The target is a putative pterin-4-alpha-carbinolamine dehydratase from Actinomycetes, and the sequence shown may be one domain of it. Enzymes of this family help recycle the pterin cofactor used by aromatic amino acid hydroxylases. The binder is a 78-residue minibinder.

Target sequence: MASMTDKKQILTPEQITDADLTGWDNKGDHITASFDTGDFATALQLVNLIGESAEEANHHPDITLTYGAVDVALSSHDVGGLTIRDVELARVINDHAKGLNLS

Starting binder sequence: MSAGAEILYSYSRDGISVVIARMPERGYAVLVEARPADGELIAAHLSPRPRSRAEARRIARRHVRRFRRELRRYRRAA

Predicted complex (target, then binder):
């Protein structure tokens, strides 16, 4: 198995599937998730949590905030694909969503 | 926003605003917002990922189209 600790190594589709990222869709060169938040205030809470984690990880997603939803896209644009950085941050974002009861 | 970001493009019309900025480390940021008239923000997209102006423009255009639909939906519900 290719090492998932190499932050610049592009992961195969099988490795992304094996990461078991609940709620994330693999689009090939990026992964996406949509979190229905029910209201704008909760959407802002989620965006703030994502921002804090992105700064800590030095890895920044695309974020779309709409009324009652937050859409997130992750990729490793420096290597043109998906890496462990995307997988790890996606898991952290899922944890944030669980903390807000969003599943 | 970090110090040193340079605004390359700014647009505001019909409740949609776009800013494209050059970031200090040879990247770009795109912000698209939707606000009804004097109203609150109802949608926003932030991307710090583009590596070229062309990519930034494509992202901005996509979200302008999406947010025009969001504004129409909002206005019908109001």
């Amino acid at each position: 198995m290719a090492s998932m600790t190499d932050k610049k190594q592009i992961l195969t589709p099988e490795q992304i599937t094996d990461a078991d990222l609940t709620g994330w869709d693999n689009k090939g060169d990026h992964i996406t998730a949509s979190f229905d938040t029910g209201d704008f205030a909760t959407a802002l809470q989620l965006v703030n949590l994502i921002g804090e984690s992105a700064e800590e990880a030095n890895h920044h997603p695309d974020i779309t905030l709409t009324y009652g939803a937050v859409d997130v896209a992750l990729s490793s644009h420096d290597v043109g694909g998906l890496t462990i950085r995307d997988v790890e941050l996606a898991r952290v974002i899922n944890d944030h969503a669980k903390g807000l009861n969003l599943s | 926003m970090s110090a040193g970001a340079e605004i390359l493009y700014s647009y505001s019309r019909d409740g949609i605003s776009v800013v494209i900025a050059r970031m200090p480390e040879r990247g770009y940021a795109v912000l698209v917002e939707a606000r009804p008239a004097d109203g609150e923000l109802i949608a926003a997209h932030l991307s710090p990922r583009p590596r070229s102006r062309a990519e930034a423009r494509r992202i901005a255009r996509r979200h302008v189209r999406r947010f025009r639909r969001e504004l129409r939906r909002y206005r019908r519900a109001a």

The site centers on a target strand, D62 to T66, flanked by loop residues D29, H30, H60, P61, Y67, S75 and H77. Target helix residues F40 and V47 add apolar surface, and D71 adds negative charge. The binder's strand 4 lies along the target strand, with backbone hydrogen bonds from binder A44 to target L65 and from binder L46 to target I63. Binder loop residues 48 to 51 reach toward the histidines and D62, while binder helix 1 covers T64 and D71.

The structures and the outcomes below are all computed: sensible guesses about binding, with nothing measured.

Problem: The first candidate carries H45Y+P48T. Residue 45 is in binder strand 4, and 48 is in the loop just after it. Does the pair help or hurt?

Solution: It is expected to hurt. In the best design so far, binder H45 hydrogen-bonds to target T64 and to the backbone of target I63, and it sits against D62. Binder P48 rests on target H60. The candidate's placement is too uncertain to read new contacts. Tyrosine's larger ring may suit this spot poorly, but the two edits are not separated.

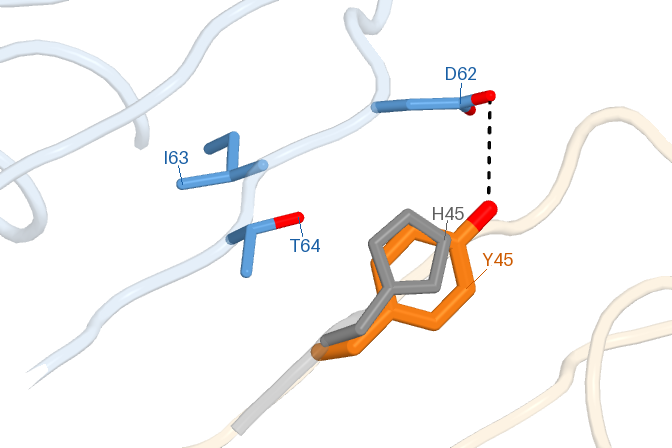
H45Y with the old side chain gray, the new one orange and target residues D62, I63 and T64 blue. Dashes in these pictures mark polar contacts in a single prediction; some don't hold up in repeat predictions, and the text doesn't count them.

Problem: Now try P24S+H45F+H63Q on the unchanged best design so far. P24 is in a loop, H45 in strand 4 and H63 in helix 1. What should the prediction say?

Solution: This candidate underperforms in silico. Phenylalanine cannot make the side-chain hydrogen bonds that binder H45 gives to target T64 and the I63 backbone, which may contribute. Binder H63 only grazes target T64, and P24 has no lasting contact. The new arrangement is not reliable enough to assign blame among the three edits.

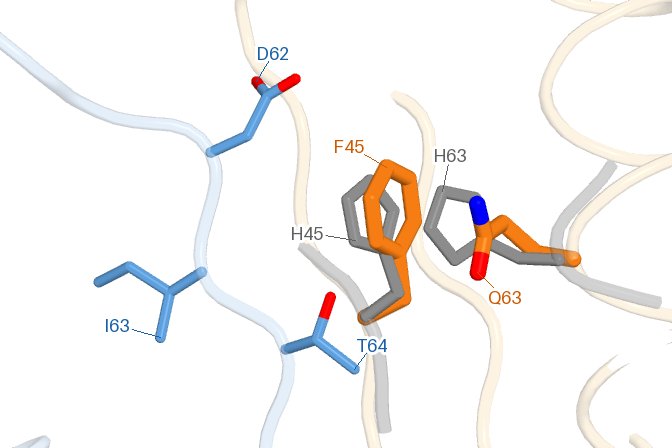
H45F and H63Q beside target residues D62, I63 and T64.

Problem: L41S+E55Y changes a loop residue before strand 4 and a residue in helix 1. Is the complex stabilized?

Solution: No, the candidate comes out behind in the prediction. Binder L41 lies against target F40, an apolar match that a small, polar serine would probably serve less well. Binder E55 hydrogen-bonds to target H77. What replaces either contact is unclear, because the modelled pose is uncertain, and the edits' effects cannot be split.

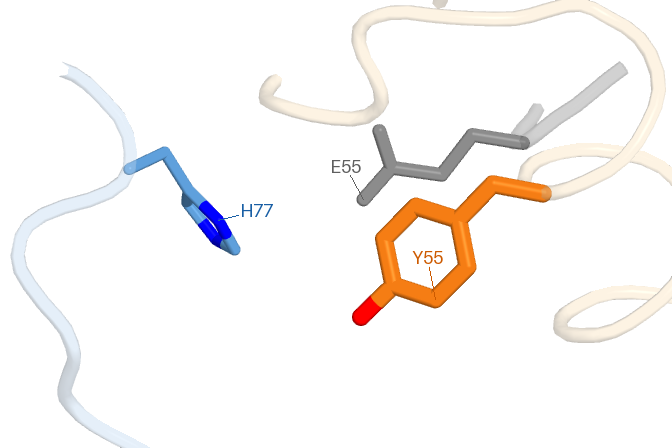
E55Y near target residue H77.

Problem: R51M+E70D alters a loop arginine and shortens an acidic side chain in helix 1. Which way does the prediction move?

Solution: It hardly moves, so the best design so far stays in place. Binder R51 loses its packing against target H77, and M51 finds no lasting partner. Binder R49 now packs on H77 and hydrogen-bonds to it, which may compensate. Residue 70 touches target T66 only lightly, before and after.

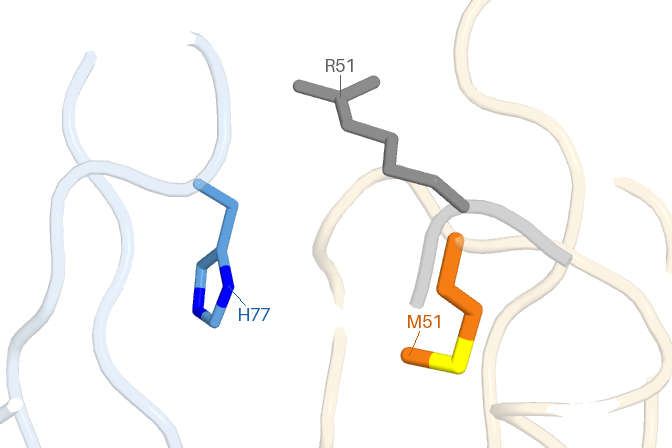
R51M near target residue H77.

Problem: The next candidate is E40L+S47T+P48V: one loop residue before strand 4, one strand residue and one loop residue after it. Would these edits strengthen binding?

Solution: They are predicted to destabilize the complex. Binder S47 hydrogen-bonds to target D62, P48 packs against target H60, and E40 merely brushes target Y67. Threonine could still hydrogen-bond in principle, so lost polarity at 47 is not an obvious cause. Without a trustworthy pose, the contacts leave the result unexplained.

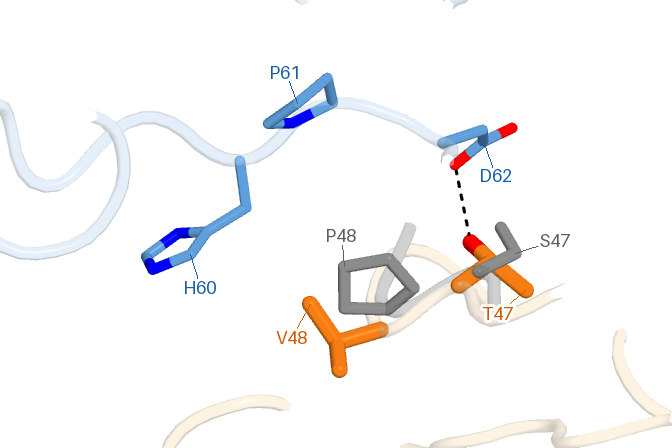
S47T and P48V with target residues H60, P61 and D62.

Problem: R66N is a single edit in helix 1, replacing a positive side chain with a neutral one. How much does that charge matter?

Solution: Very little, it seems: the prediction is essentially level, and the edit is not adopted. Binder R66 forms a salt bridge with target D71, whereas N66 has no stable target contact. Since nothing else changes, this salt bridge appears to add little to the modelled interaction.

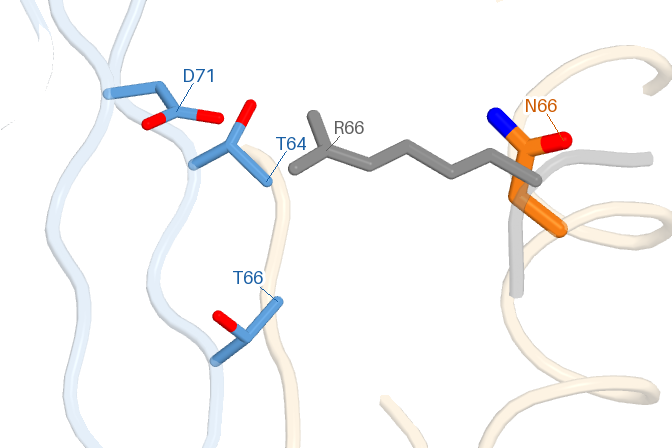
R66N near target residues T64, T66 and D71.

Problem: A37V+H45Y+R66E combines a loop edit, a strand 4 edit and a charge reversal in helix 1. What is the likely result?

Solution: The modelled interaction gets weaker. Binder R66 pairs with target D71, and a glutamate there would put like charges near each other, a plausible penalty. H45Y also puts the histidine's hydrogen bonds to target T64 and the I63 backbone at risk. A37 has no steady contact to lose. The pose is poorly defined, so the three effects stay entangled.

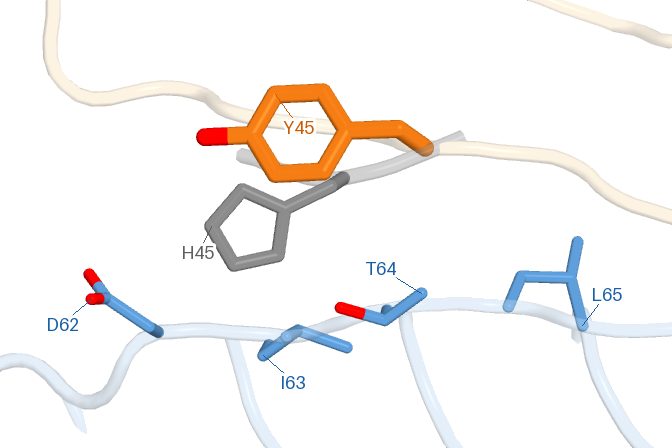
H45Y near target residues D62, I63, T64 and L65.

Problem: L46W+P48K places a large aromatic residue in strand 4 and a positive one in the following loop. Help or hurt?

Solution: The pair is expected to help, and W46 and K48 are carried forward. Binder W46 keeps the backbone hydrogen bond to target I63 and now packs against target V47, I63 and L65, where its broad apolar surface probably fits well. K48 gives up proline's packing on H60 for light contacts with target H60, D62 and H77. Binder R49 also gains packing and a backbone hydrogen bond to H77. The gain belongs to the pair.

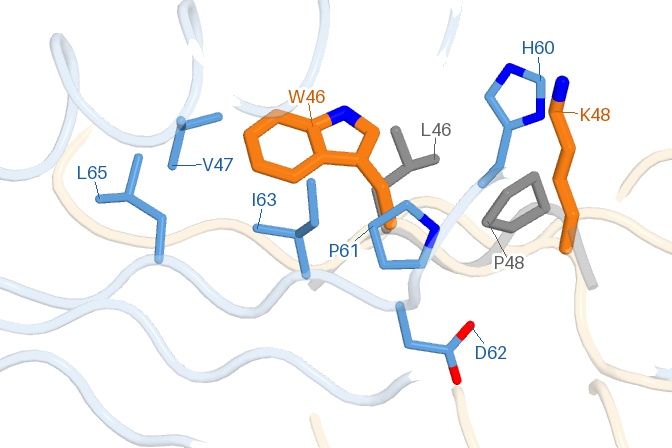
L46W and P48K with target residues V47, H60, P61, D62, I63 and L65.

Problem: A44I, alone, enlarges a small residue in the middle of strand 4. Can the site accommodate it?

Solution: Apparently not: the candidate falls far behind in the prediction. Binder A44 contributes a backbone hydrogen bond to target L65, which any residue could make in principle. The added bulk is therefore the likelier problem, though the new placement is too doubtful to show a clash.

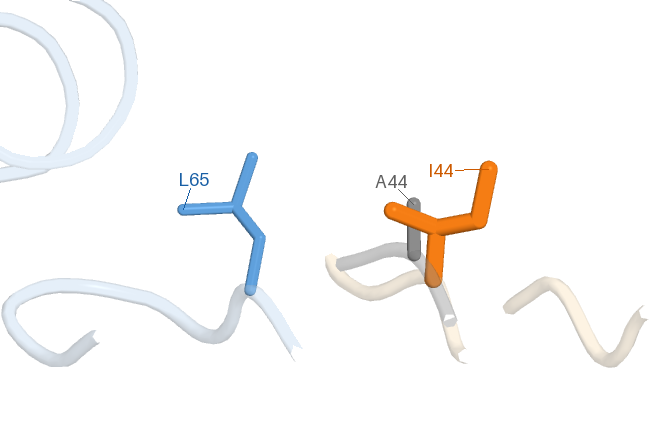
A44I near target residue L65.

Problem: L41H+I42M+F67Y edits the loop before strand 4, the strand itself and helix 1. How does the best design so far respond?

Solution: Badly; the complex is predicted to be strongly destabilized. Binder L41 packs on target F40 and F67 on target T64, while I42 lightly touches F40, L65, T66 and Y67. Histidine and tyrosine bring polarity to largely apolar contacts, which may be costly. No dependable new pose shows which edit matters most.

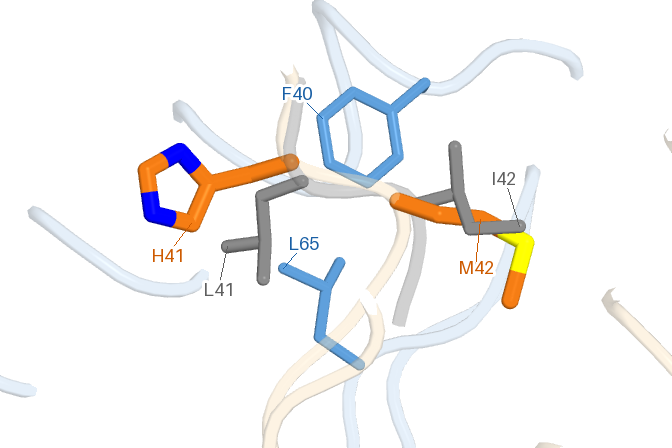
I42M and L41H, with the variant laid onto the earlier design's pose, near target residues F40 and L65.

Problem: S47V+R66E removes a hydroxyl in strand 4 and reverses a charge in helix 1. Does the modelled interaction survive?

Solution: It becomes much weaker. Binder S47 hydrogen-bonds to target D62 and packs on it; valine's side chain cannot keep that hydrogen bond. Glutamate at 66 would also face target D71 with a like charge. Either could contribute, but the pair is not resolved and its contacts are uncertain.

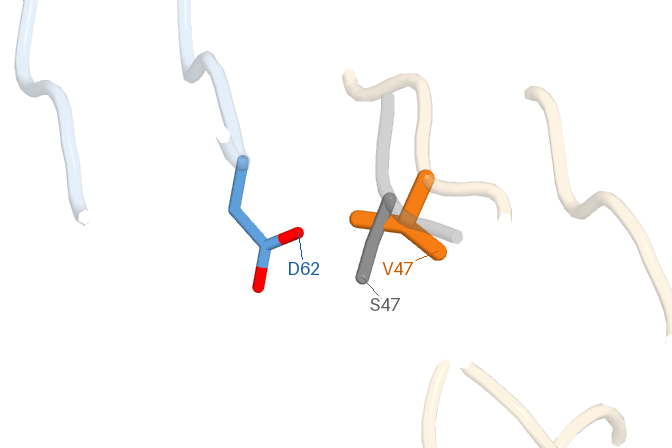
S47V near target residue D62.

Problem: S47G alone strips the side chain from that same strand position. What happens without it?

Solution: The candidate outperforms the best design so far by a wide margin in silico, and G47 is carried forward. The serine's contacts with target D62 shrink to a light touch, and binder R49 loses its D62 salt bridge and its packing on H77. Binder H45 also drops its hydrogen bond to the I63 backbone. In return, the K48 backbone hydrogen-bonds to D62, and R49 packs on and hydrogen-bonds to target H30. Glycine's small size may let these neighbors settle differently.

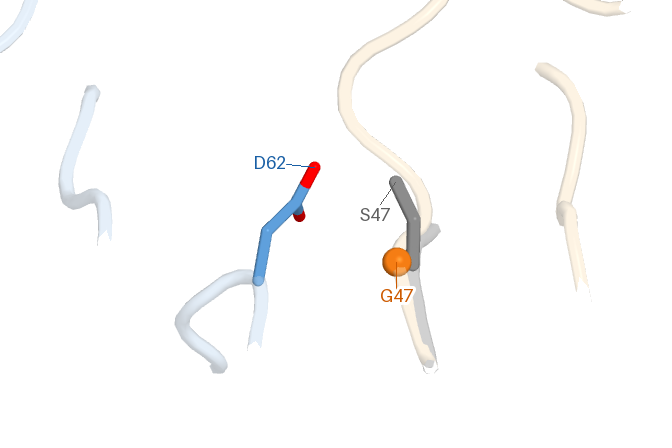
S47G near target residue D62.

Problem: I42W+R49T+R66Y changes strand 4, the contact loop and helix 1. Can the new side chains take over?

Solution: The prediction says no, by a large margin. Binder R49 is the busiest residue here: it hydrogen-bonds to target H30, packs on H30 and D62, and makes backbone hydrogen bonds to D62 and H77. Threonine is shorter and uncharged, so it probably cannot replace that reach. I42W and R66Y may also contribute, and the pose is unreliable.

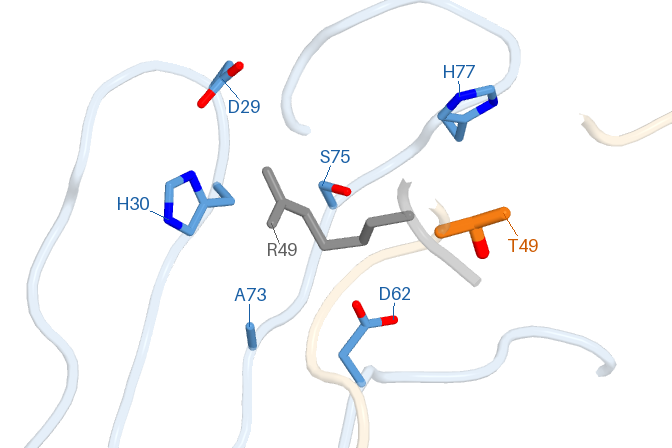
R49T, with the variant laid onto the earlier design's pose, near target residues D29, H30, D62, A73, S75 and H77.

Problem: M23D+R51M+A54R edits two loop residues and one in helix 1. Is this candidate ahead or behind?

Solution: Far behind. Binder M51 loses arginine's packing on target H77, and neither D23 nor R54 makes a steady contact. Binder R49 turns to H77, giving up H30, while the K48 backbone hydrogen bond to D62 disappears. Losing these loop contacts may explain part of the drop, but not which edit causes it.

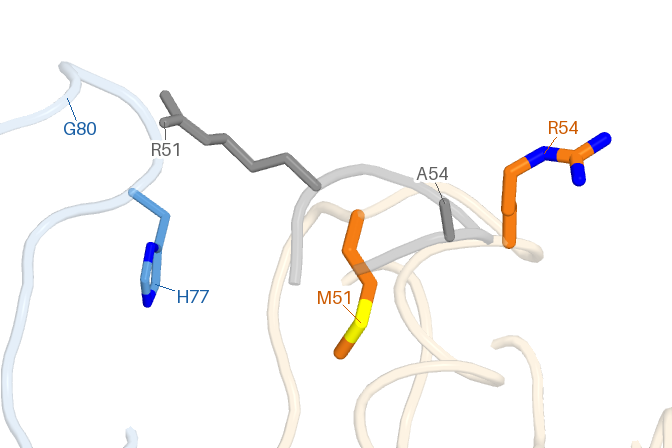
R51M and A54R near target residues H77 and G80.

Problem: W46L, by itself, returns strand position 46 to its starting residue. Is the aromatic ring still needed?

Solution: It seems so, since the edit is expected to hurt badly. The backbone hydrogen bond to target I63 remains, but the packing on target V47, I63 and L65 is gone. Binder R49 also trades its H30 hydrogen bond for packing on H77. Leucine's smaller apolar surface is the likeliest reason.

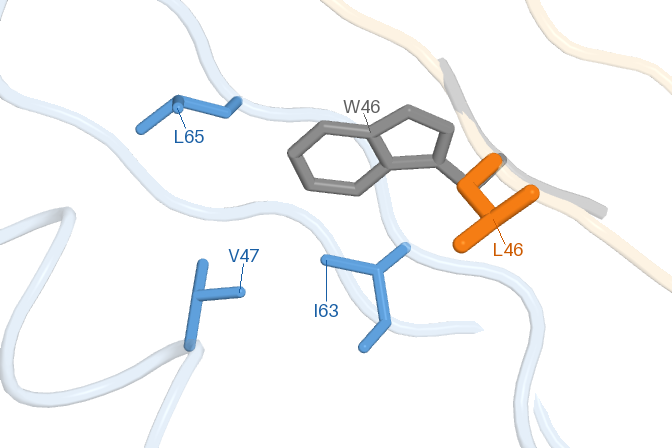
W46L near target residues V47, I63 and L65.

Problem: I7V+W46L+G47S adds a conservative change in strand 1 to two reversions in strand 4. Do they work better together?

Solution: They do not; the modelled interaction is much weaker. Binder S47 recovers a hydrogen bond to target D62, and R49 regains its D62 salt bridge. Yet W46's packing is lost, as are R49's contacts with H30. The regained polar contacts evidently do not compensate. Residue 7 touches nothing steadily in either form.

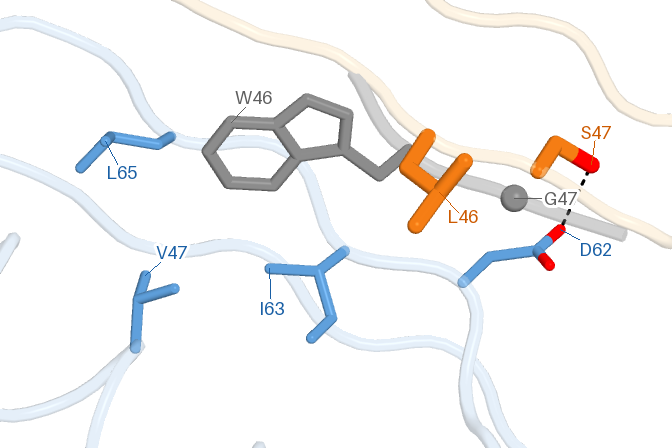
W46L and G47S near target residues V47, D62, I63 and L65.

Problem: A44S+R66H makes a small polar swap in strand 4 and replaces an arginine in helix 1. Is the change as mild as it looks?

Solution: Far from it: the complex is predicted to be heavily destabilized. Binder S44 keeps its backbone hydrogen bond to target L65, and H66 trades the D71 salt bridge for a light touch on T66. More tellingly, W46 no longer packs on target I63 and L65. That loss may matter most, though the contacts do not reveal which edit triggers it.

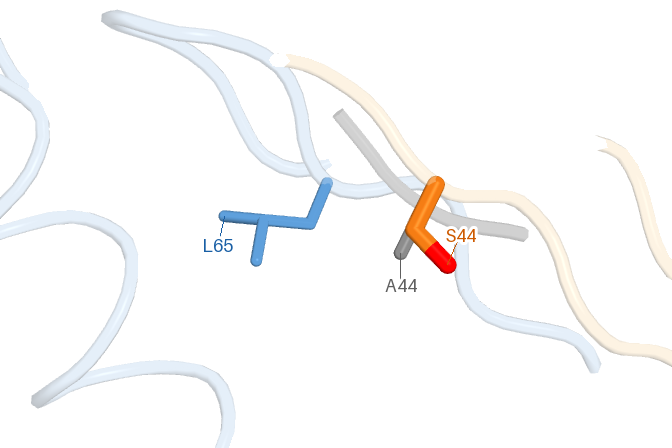
A44S near target residue L65.

Problem: R26L+I59V+R66K changes a loop residue and two helix 1 residues, keeping a positive charge at 66. What does the prediction favor?

Solution: It favors the candidate, which comes out ahead; L26, V59 and K66 are carried forward. Binder K66 has only light contacts with target T64, T66 and D71 in place of the salt bridge. L26 still just grazes H77, and V59, like I59, has no steady contact. These contacts do not account for the gain, so it stays with the trio.

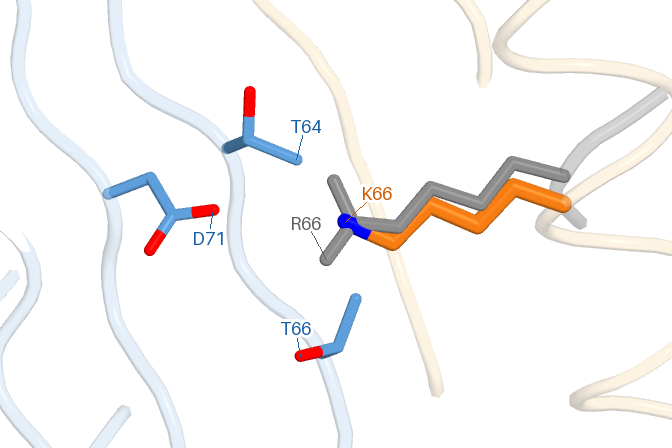
R66K near target residues T64, T66 and D71.

Problem: A5S+R51Y+H63Y edits two loop residues and one in helix 1. Do two added tyrosines improve the fit?

Solution: This candidate underperforms by a large margin. Binder Y63 does gain packing and a hydrogen bond to target T64, but Y51 loses arginine's packing on H77. Binder R49 swaps its salt bridge with target D29 for one with D62. S5 has no steady contact. The gains and losses do not clearly explain so large a drop.

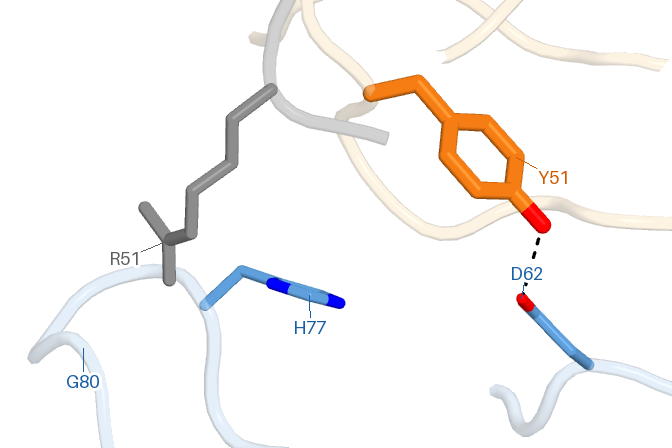
R51Y near target residues D62, H77 and G80.

The overall best design is therefore the starting binder with R26L+L46W+S47G+P48K+I59V+R66K, predicted to be far better than the start.

Final binder sequence: MSAGAEILYSYSRDGISVVIARMPELGYAVLVEARPADGELIAAHWGKRPRSRAEARRVARRHVRKFRRELRRYRRAA

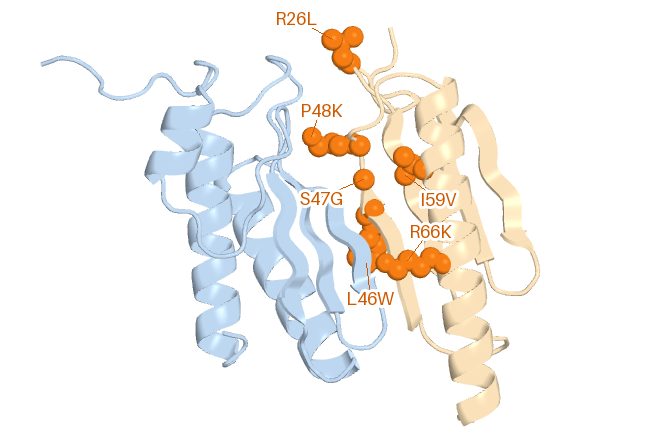
The whole final complex, with the target pale blue, the binder pale orange and the side chains that differ from the start shown as orange spheres.

What does this target want from a binder? The predictions favor a strand paired with target I63 and L65 through backbone hydrogen bonds, with a large aromatic residue at binder 46. Tryptophan there is supported by its own reversal. Position 44 should stay small: isoleucine alone is strongly disfavored, and serine appears only in a losing pair. Glycine suits 47, even at the cost of a side-chain hydrogen bond to D62.

In the loop, keep arginine at 49, where it reaches target D29, H30 and D62. Lysine at 48 looks favorable near D62, though it was tested only alongside W46. Arginine at 51 packs on H77, but its importance is unsettled, since replacements gave mixed results in combinations. Keep histidine at 45, which hydrogen-bonds to T64; tyrosine and phenylalanine appear only in losing groups.

On the helix, F67 covers T64, and its one replacement lost in company. At 66, the arginine salt bridge to D71 seems dispensable, and lysine is acceptable within a winning trio. Glutamate there is best avoided near D71, though it was never tested alone. Above all, the predictions favor judging an edit by the whole interface: a new hydrogen bond may not repay lost packing elsewhere.